The target is a DUF433 domain-containing protein from a Chloroflexota bacterium, and the binder is a nanobody, a single antibody domain that reaches its target mainly through three loops, CDR1, CDR2 and CDR3. Everything described here, structures and binding effects alike, is computed: reasonable guesses, one hopes, but not measurements. Residues are numbered sequentially along each chain, without an antibody numbering scheme.

Target sequence: MPSGNQRPEFLTEHPHIIRLQGVHGGRPIVRGTGVSVQTIVALFKQNVSPEQIVEDYDGDLTFAQVYDALSYYYDHPGEIDQYLEENRAALEQGWQPPVSS

Starting nanobody sequence: QVQLVETGGGLVQAGGSLRLSCAASGRTSNLEAMAWFRQAPGTEREFVALITTGGSTNYADSVKGRFVISRDNDKNMAYLQMNSLKSEDTAIYYCGAILYYDGGDPYEDRVYNYWGQGTQVTVSS

The modelled nanobody sits across two target helices and the loop that follows the second. One helix offers the target's Q38, T39, A42, L43 and Q46; the other offers L84, N87, R88, L91 and E92; the loop adds G94 and W95. This is a mixed surface, with greasy patches ringed by polar and charged groups.

CDR3 covers much of it. The binder's Y100 lies against Q38, T39, A42 and L84 and hydrogen-bonds to Q38. Next to it, Y101 packs on N87 and L91, while D102 hydrogen-bonds to S36, Q38 and T39. L99 rests on L43, and D105, P106 and Y107 gather around W95. CDR2 works the end of the second helix: T52 packs on L91 and E92 and hydrogen-bonds to E92, with G54, S56 and N58 adding hydrogen bonds nearby. From CDR1, N30 packs on Q46.

Each candidate below changes the current lead, which at first is the starting design. A candidate that ranks higher becomes the new lead, and all its replacements are carried forward; otherwise they are dropped. Try guessing each result from the chemistry before reading on.

The first candidate combines N30->Y, N58->W and Y100->W. In the current lead, N30 packs on the target's Q46, N58 hydrogen-bonds to the backbone of W95, and Y100 fills its place beside Q38, T39, A42 and L84. The candidate ranks lower, and the lead stands. Its modelled placement is too uncertain to read new contacts. Three bulky aromatic side chains may be hard to fit at once, though the trio cannot show which one matters most.

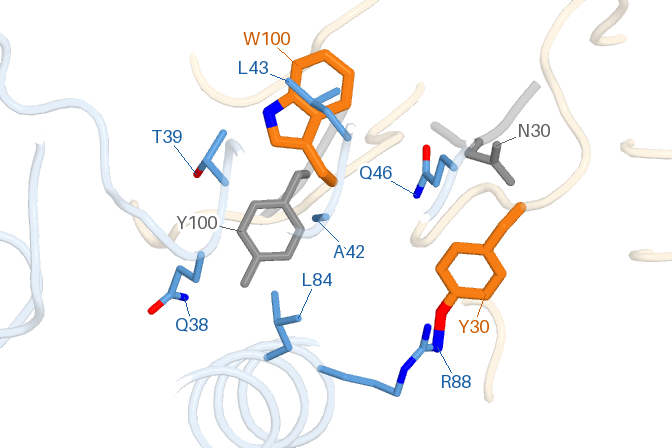
Binder replacements Y100->W and N30->Y, old side chains gray and new ones orange, near the target's Q38, T39, A42, L43, Q46, L84 and R88 in blue. Only one of the repeated predictions is pictured each time, with dashes for its possible hydrogen bonds; the discussion ignores those that don't recur across predictions.

Next comes a single replacement in CDR2, T52->L. The threonine packs on the target's L91 and E92 and also hydrogen-bonds to E92. Predicted binding is reduced, so T52 stays. No reliable arrangement emerges for L52, but leucine's side chain cannot hydrogen-bond, and losing that link to E92 is a likely cost.

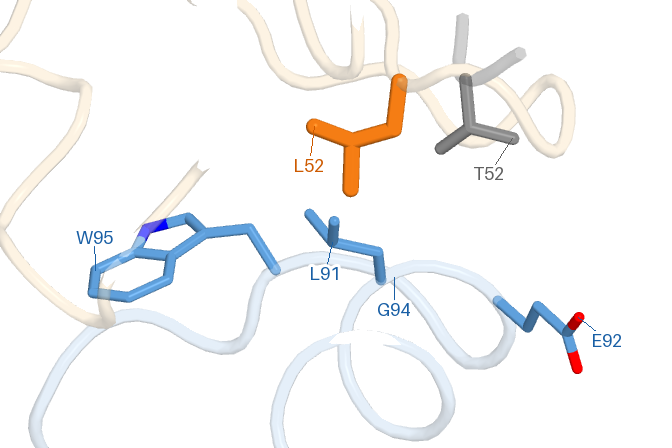
Binder replacement T52->L near the target's L91, E92, G94 and W95.

Another single replacement, G103->P, tests the middle of CDR3. G103 only grazes the target's N87, so little direct contact is at stake. Even so, computed binding goes down sharply, and the glycine is kept. The model gives no dependable pose. Proline is far more rigid than glycine, so the likely problem is the shape of the loop rather than a lost contact.

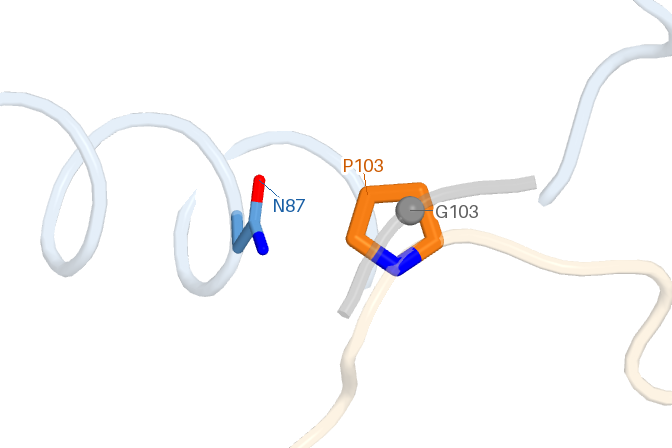
Binder replacement G103->P near the target's N87.

The same proline returns in a candidate with T53->I, G103->P and D105->S. T53 lightly brushes the target's E92, G103 grazes N87, and D105 packs on W95. This one ranks far lower and is set aside. Its interface cannot be placed with confidence. The rigid proline, already costly alone, probably contributes; the shares of the other two remain unknown.

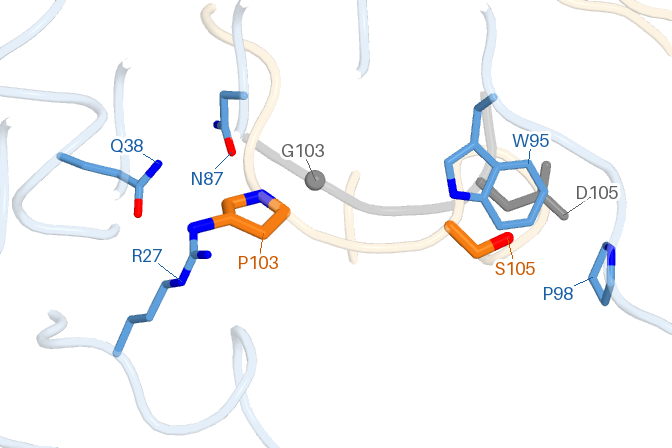
Binder replacements G103->P and D105->S near the target's R27, Q38, N87, W95 and P98.

Now E32->L, Y100->L and G103->A are combined. E32 has slight contact with the target's Q46 and L91, G103 touches N87 only lightly, and Y100 has its broad packing and its hydrogen bond to Q38. Predicted binding is reduced, leaving the lead unchanged. The new contacts cannot be resolved. Leucine at 100 keeps some grease but has neither an aromatic ring nor a hydroxyl, a plausible part of the loss.

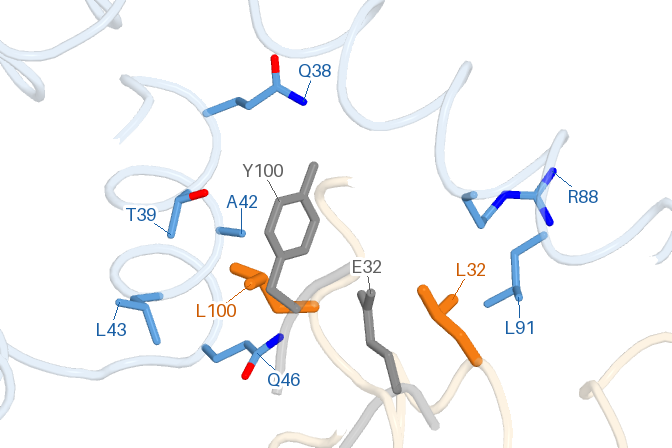
Binder replacements Y100->L and E32->L near the target's Q38, T39, A42, L43, Q46, R88 and L91.

A gentler-looking candidate carries Y100->F, Y101->F and D105->S. Both tyrosines keep their rings and lose only their hydroxyls. Y100 hydrogen-bonds to the target's Q38, Y101 packs on N87 and L91 while its backbone bonds to N87, and D105 packs on W95. The candidate ranks lower, and the lead remains. Its pose is unsettled. Phenylalanine at 100 cannot make the tyrosine's side-chain hydrogen bond, which may explain part of the drop.

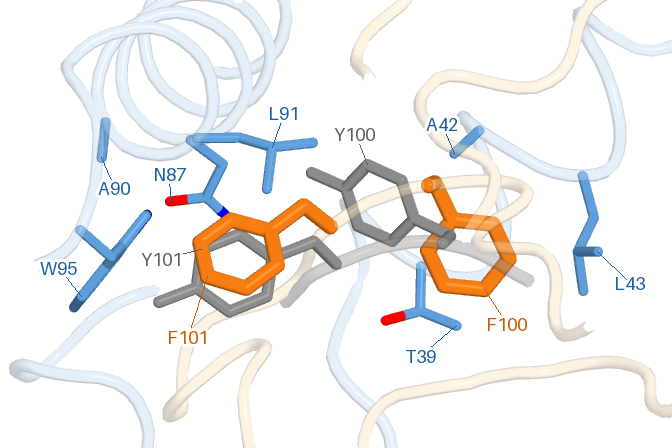
Binder replacements Y100->F and Y101->F near the target's T39, A42, L43, N87, A90, L91 and W95.

The next trio is G54->K, Y100->R and D105->L. The backbone of G54 hydrogen-bonds to the target's E92, Y100 packs between the two helices, and D105 lies against W95. Computed binding falls a long way, so none of these replacements is retained. The model cannot settle on a binding arrangement. A charged arginine is a poor substitute for an aromatic ring beside A42 and L84, though the other changes may also hurt.

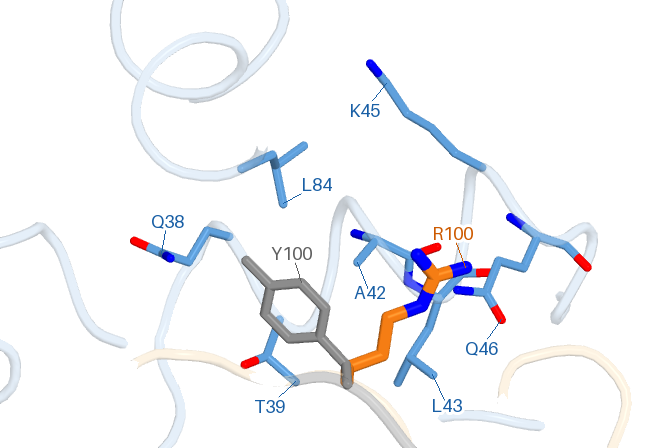
Binder replacement Y100->R, laid onto the earlier design's pose, near the target's Q38, T39, A42, L43, K45, Q46 and L84.

Here N30->Y, Y100->D and D105->T arrive together. N30 packs on the target's Q46, D105 on W95, and Y100 on Q38, T39, A42 and L84. The candidate ranks lower, and its replacements are dropped. Where the new side chains settle is unclear. Aspartate at 100 is small and charged, so it probably cannot replace the tyrosine's packing.

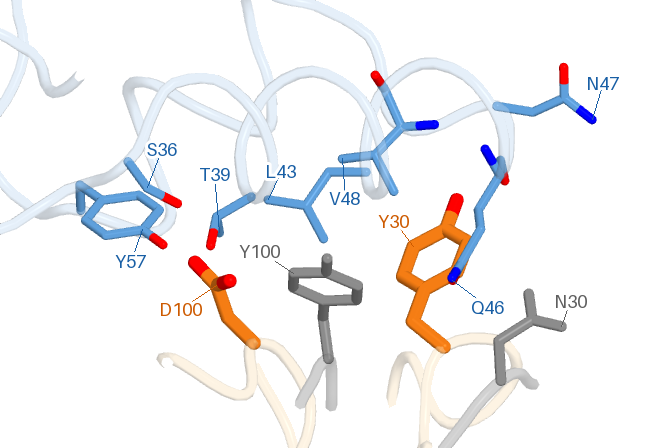
Binder replacements Y100->D and N30->Y, laid onto the earlier design's pose, near the target's S36, T39, L43, Q46, N47, V48 and Y57.

Three neighbours change next: G104->L, D105->M and P106->F. All sit by the target's W95, with G104 only skimming it and the other two packing on it. Predicted binding is essentially unchanged, so the lead is kept. This time the pose is readable, and it shifts. L104 packs on the target's H24 and R27, and M105 on H24, while F106 finds no lasting contact. Y100 and the backbone of G103 gain hydrogen bonds to N87, and L99 reaches D56, but T52 and G54 lose their contacts with E92. The gains and losses may roughly cancel.

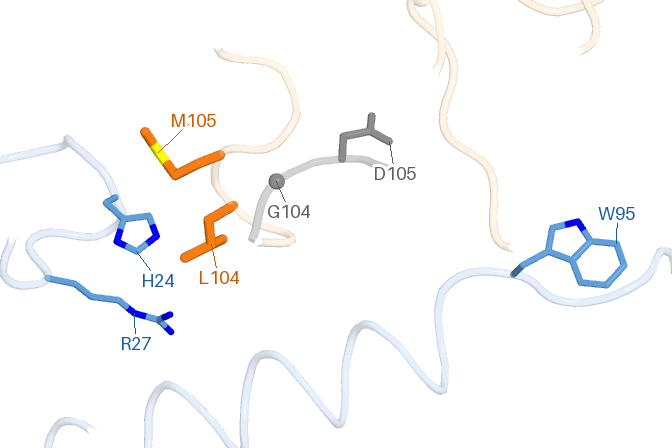
Binder replacements G104->L and D105->M near the target's H24, R27 and W95.

Y100->T, D105->F and P106->D form the following candidate. Y100 has its packing and its bond to the target's Q38; D105 and P106 both rest on W95. It ranks far lower, and the lead holds. No trustworthy contacts can be listed. Threonine retains a hydroxyl but is much smaller than tyrosine, so lost packing at 100 is a reasonable suspect among the three.

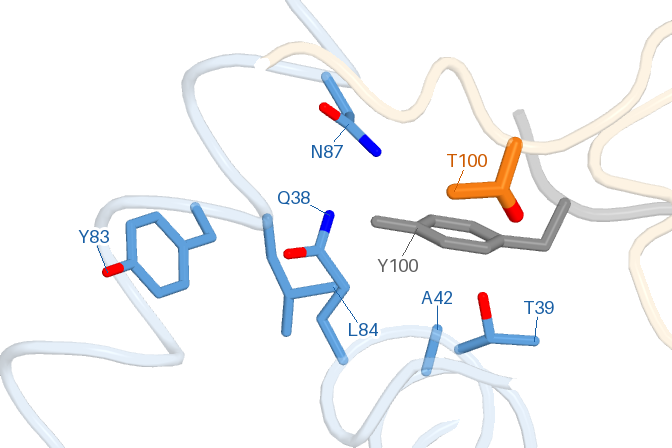
Binder replacement Y100->T near the target's Q38, T39, A42, Y83, L84 and N87.

Further changes in CDR3 come with Y101->I, D102->L and Y107->R. Y101 packs on the target's N87 and L91, D102 hydrogen-bonds to S36, Q38 and T39, and Y107 packs on W95. Computed binding goes down heavily, and all three originals stay. The predicted placement is not dependable. Leucine at 102 cannot make the aspartate's hydrogen bonds, a probable but not isolated cause.

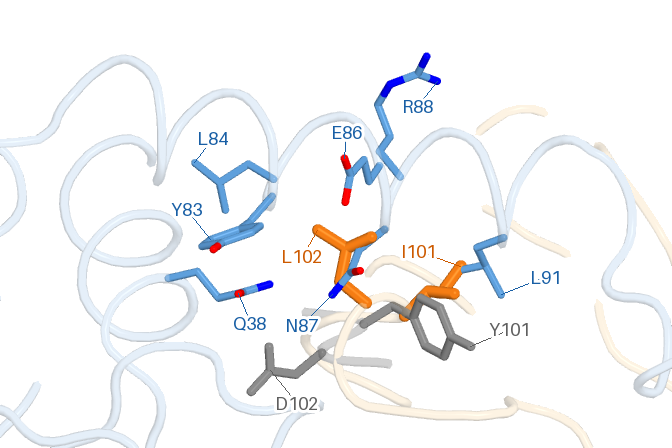
Binder replacements D102->L and Y101->I, laid onto the earlier design's pose, near the target's Q38, Y83, L84, E86, N87, R88 and L91.

D102 is tested again, now as D102->R, with N30->L and N58->R. Besides D102's three hydrogen bonds, the set involves N30's packing on the target's Q46 and N58's bond to the backbone of W95. Predicted binding is greatly reduced, so the set is discarded. Its contacts remain unresolved. Arginine reverses the charge at 102 and is much larger, which may disrupt a spot suited to a small acid.

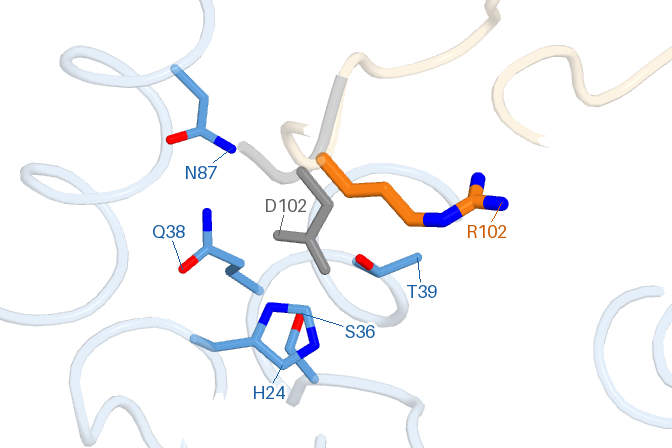
Binder replacement D102->R near the target's H24, S36, Q38, T39 and N87.

G55->Y stands alone, putting a large aromatic side chain on CDR2 where the glycine only just meets the target's E92. The candidate ranks about level with the lead, which is kept. Y55 also does little more than brush E92. Nearby, the backbone of T53 gains a hydrogen bond to E92 while S56 loses its packing there. The added ring probably gains little because it finds no real surface to cover.

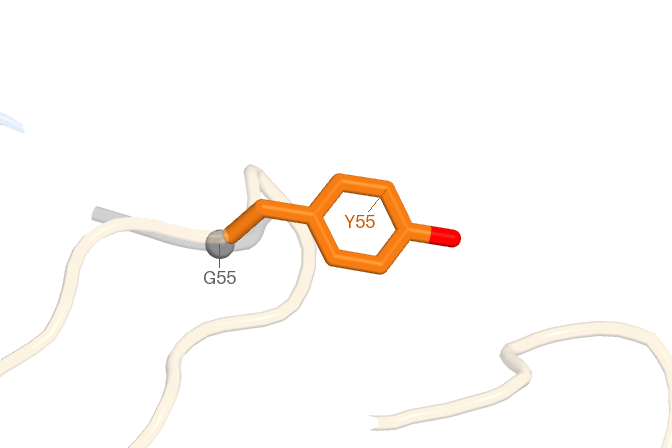
Binder replacement G55->Y, with no target residue close enough to be drawn.

Another single replacement follows, Y101->W. The tyrosine packs on the target's N87 and L91, and its backbone hydrogen-bonds to N87. Predicted binding is improved, and W101 enters the current lead. The tryptophan packs on N87, A90, L91 and W95, and neighbouring Y100 gains a hydrogen bond to N87. The larger aromatic surface likely suits this broad, partly greasy area.

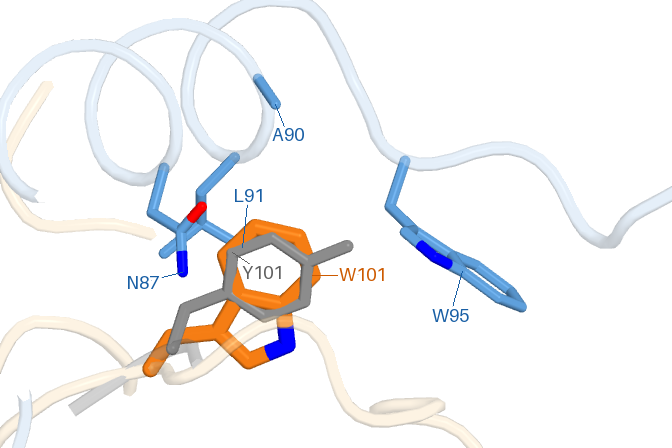
Binder replacement Y101->W near the target's N87, A90, L91 and W95.

On top of W101, the next candidate adds S29->F, L99->V and E108->G. S29 scarcely meets the target's Q46, and E108 has no lasting contact. L99 packs on L43 and Q46, and its backbone hydrogen-bonds to Q46. The candidate ranks higher, so all three replacements join the lead. V99 now only skims L43 and Q46, and neither F29 nor G108 makes a steady contact here. Elsewhere, N30's backbone bonds to Q46, S56 hydrogen-bonds to E92 and P106 packs on L91, while N58 loses its bond to W95. These mixed changes do not clearly explain the gain, and no single replacement can claim it.

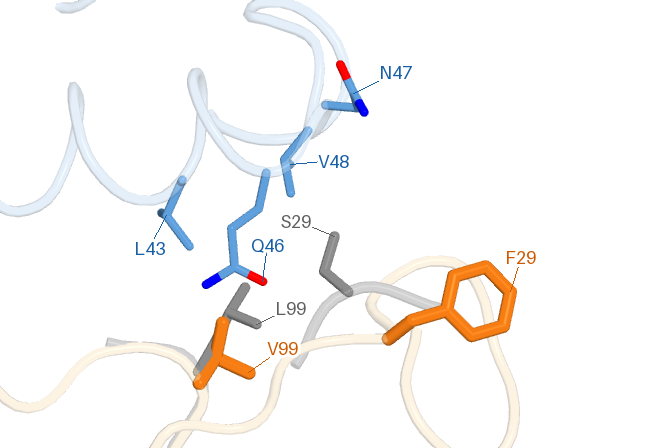
Binder replacements L99->V and S29->F near the target's L43, Q46, N47 and V48.

The improved lead now receives E32->A, Y100->F and D105->S. E32 lightly meets the target's L91, D105 packs on W95, and Y100 hydrogen-bonds to both Q38 and N87 while keeping its earlier packing. Computed binding drops steeply, and the lead is untouched. The model offers no firm pose. Phenylalanine would again forfeit the tyrosine's side-chain hydrogen bonding, a likely contributor within the trio.

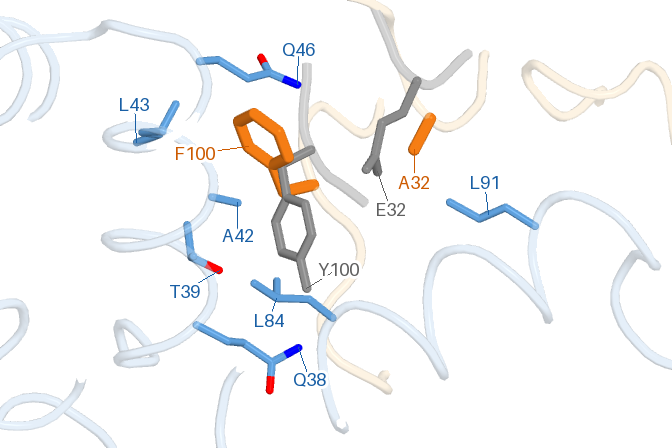
Binder replacements Y100->F and E32->A near the target's Q38, T39, A42, L43, Q46, L84 and L91.

E32->D, T53->Q and G54->E come next. E32 and T53 have only marginal contact, with the target's L91 and E92 respectively, and the backbone of G54 hydrogen-bonds to E92. The candidate ranks higher, and all three replacements are carried forward. D32 and Q53 still touch little. E54 keeps the backbone bond, packs on E92 and forms a salt bridge with R88, although it also sits near the like charge of E92. The attraction to R88 plausibly outweighs that repulsion, but the three changes are not separated.

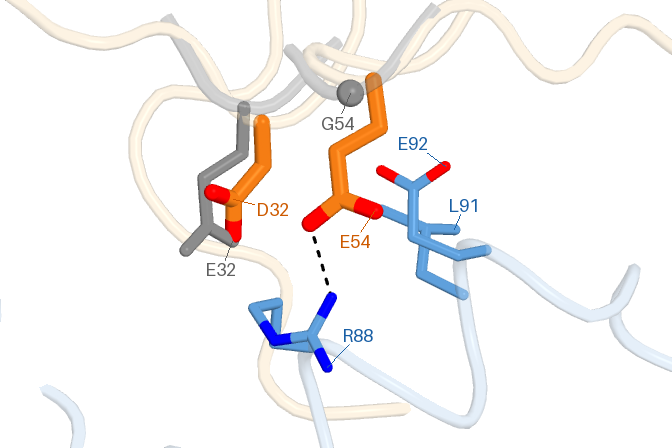
Binder replacements G54->E and E32->D near the target's R88, L91 and E92.

Y100->D is now tried alone. In this lead, Y100 hydrogen-bonds to the target's Q38 and N87 and packs on Q38, T39, A42 and L84. Predicted binding is reduced drastically, so the tyrosine remains. The variant has no reliable placement. With nothing else altered, the loss belongs to this position, and a short, charged side chain is probably unable to replace the ring's packing.

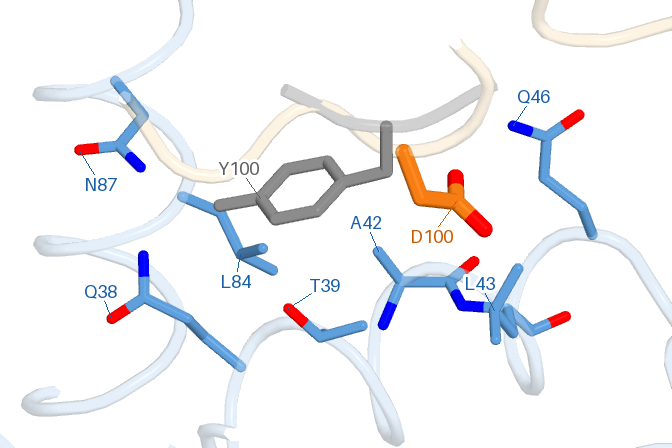
Binder replacement Y100->D, laid onto the earlier design's pose, near the target's Q38, T39, A42, L43, Q46, L84 and N87.

Finally, F29->Y, T52->V and P106->A are combined. In the current lead, F29 packs on the target's Q46 and V48, T52 packs on L91 and E92 and hydrogen-bonds to E92, and P106 rests on W95. The candidate ranks far lower and is rejected. The pose shifts: Y29 only grazes Q46, V52 keeps L91 but not E92, and A106 has no steady contact. E54 also loses its salt bridge and its backbone bond. Valine's inability to hydrogen-bond through its side chain may contribute, but the trio hides each share.

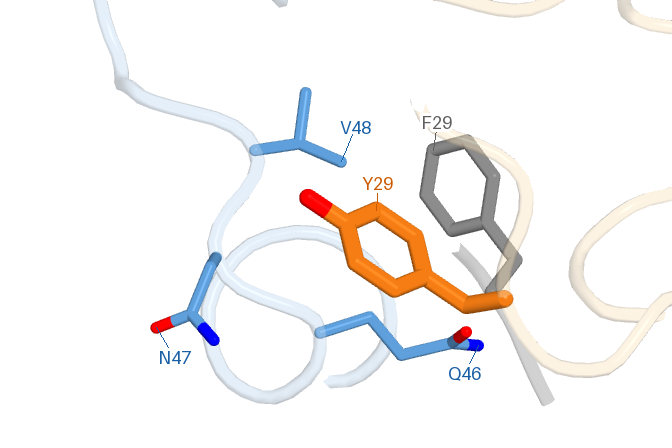
Binder replacement F29->Y near the target's Q46, N47 and V48.

The best design is therefore the lead carrying Y101->W, S29->F, L99->V, E108->G, E32->D, T53->Q and G54->E. It ranks far higher than the starting nanobody, and its modelled interface is confident.

Final nanobody sequence: QVQLVETGGGLVQAGGSLRLSCAASGRTFNLDAMAWFRQAPGTEREFVALITQEGSTNYADSVKGRFVISRDNDKNMAYLQMNSLKSEDTAIYYCGAIVYWDGGDPYGDRVYNYWGQGTQVTVSS

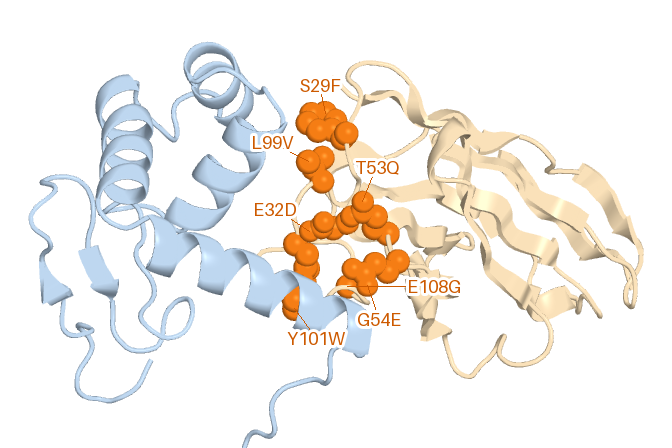
The whole final complex, with the target pale blue, the binder pale orange and the side chains that differ from the start shown as orange spheres.

For this target, the predictions favor a binder whose CDR3 fills the space between the two helices. Position 100 is the clearest anchor: keep tyrosine, which pairs an aromatic ring with hydrogen bonds to the target's Q38 and N87. Every replacement tried there ranks lower, and aspartate does so even alone. At 101, a broad aromatic is favored, with tryptophan better than tyrosine against N87, A90, L91 and W95. At 102, aspartate suits the polar group around S36, Q38 and T39; leucine and arginine appear only in losing combinations, so the case against them is suggestive.

On CDR2, T52 is worth keeping for its small side chain, which both packs and hydrogen-bonds at E92; leucine alone lowers the ranking. An acid at 54 looks promising beside R88, though its benefit was never isolated. CDR1 may gain from phenylalanine at 29, which packs on Q46 and V48 in the final model, but that too rests on combined changes.

Around W95, D105, P106 and Y107 form a supporting cluster. The predictions favor caution there, not a fixed rule, since one combined change at 105 and 106 leaves the ranking level. Avoid proline at 103, where the loop seems to need glycine's freedom, and avoid trading the tyrosine at 100 for a small or charged side chain. Extra bulk at 55 brings no predicted benefit. Overall, the predictions favor broad aromatic packing over the greasy patches, with well-placed polar and acidic groups at their edges.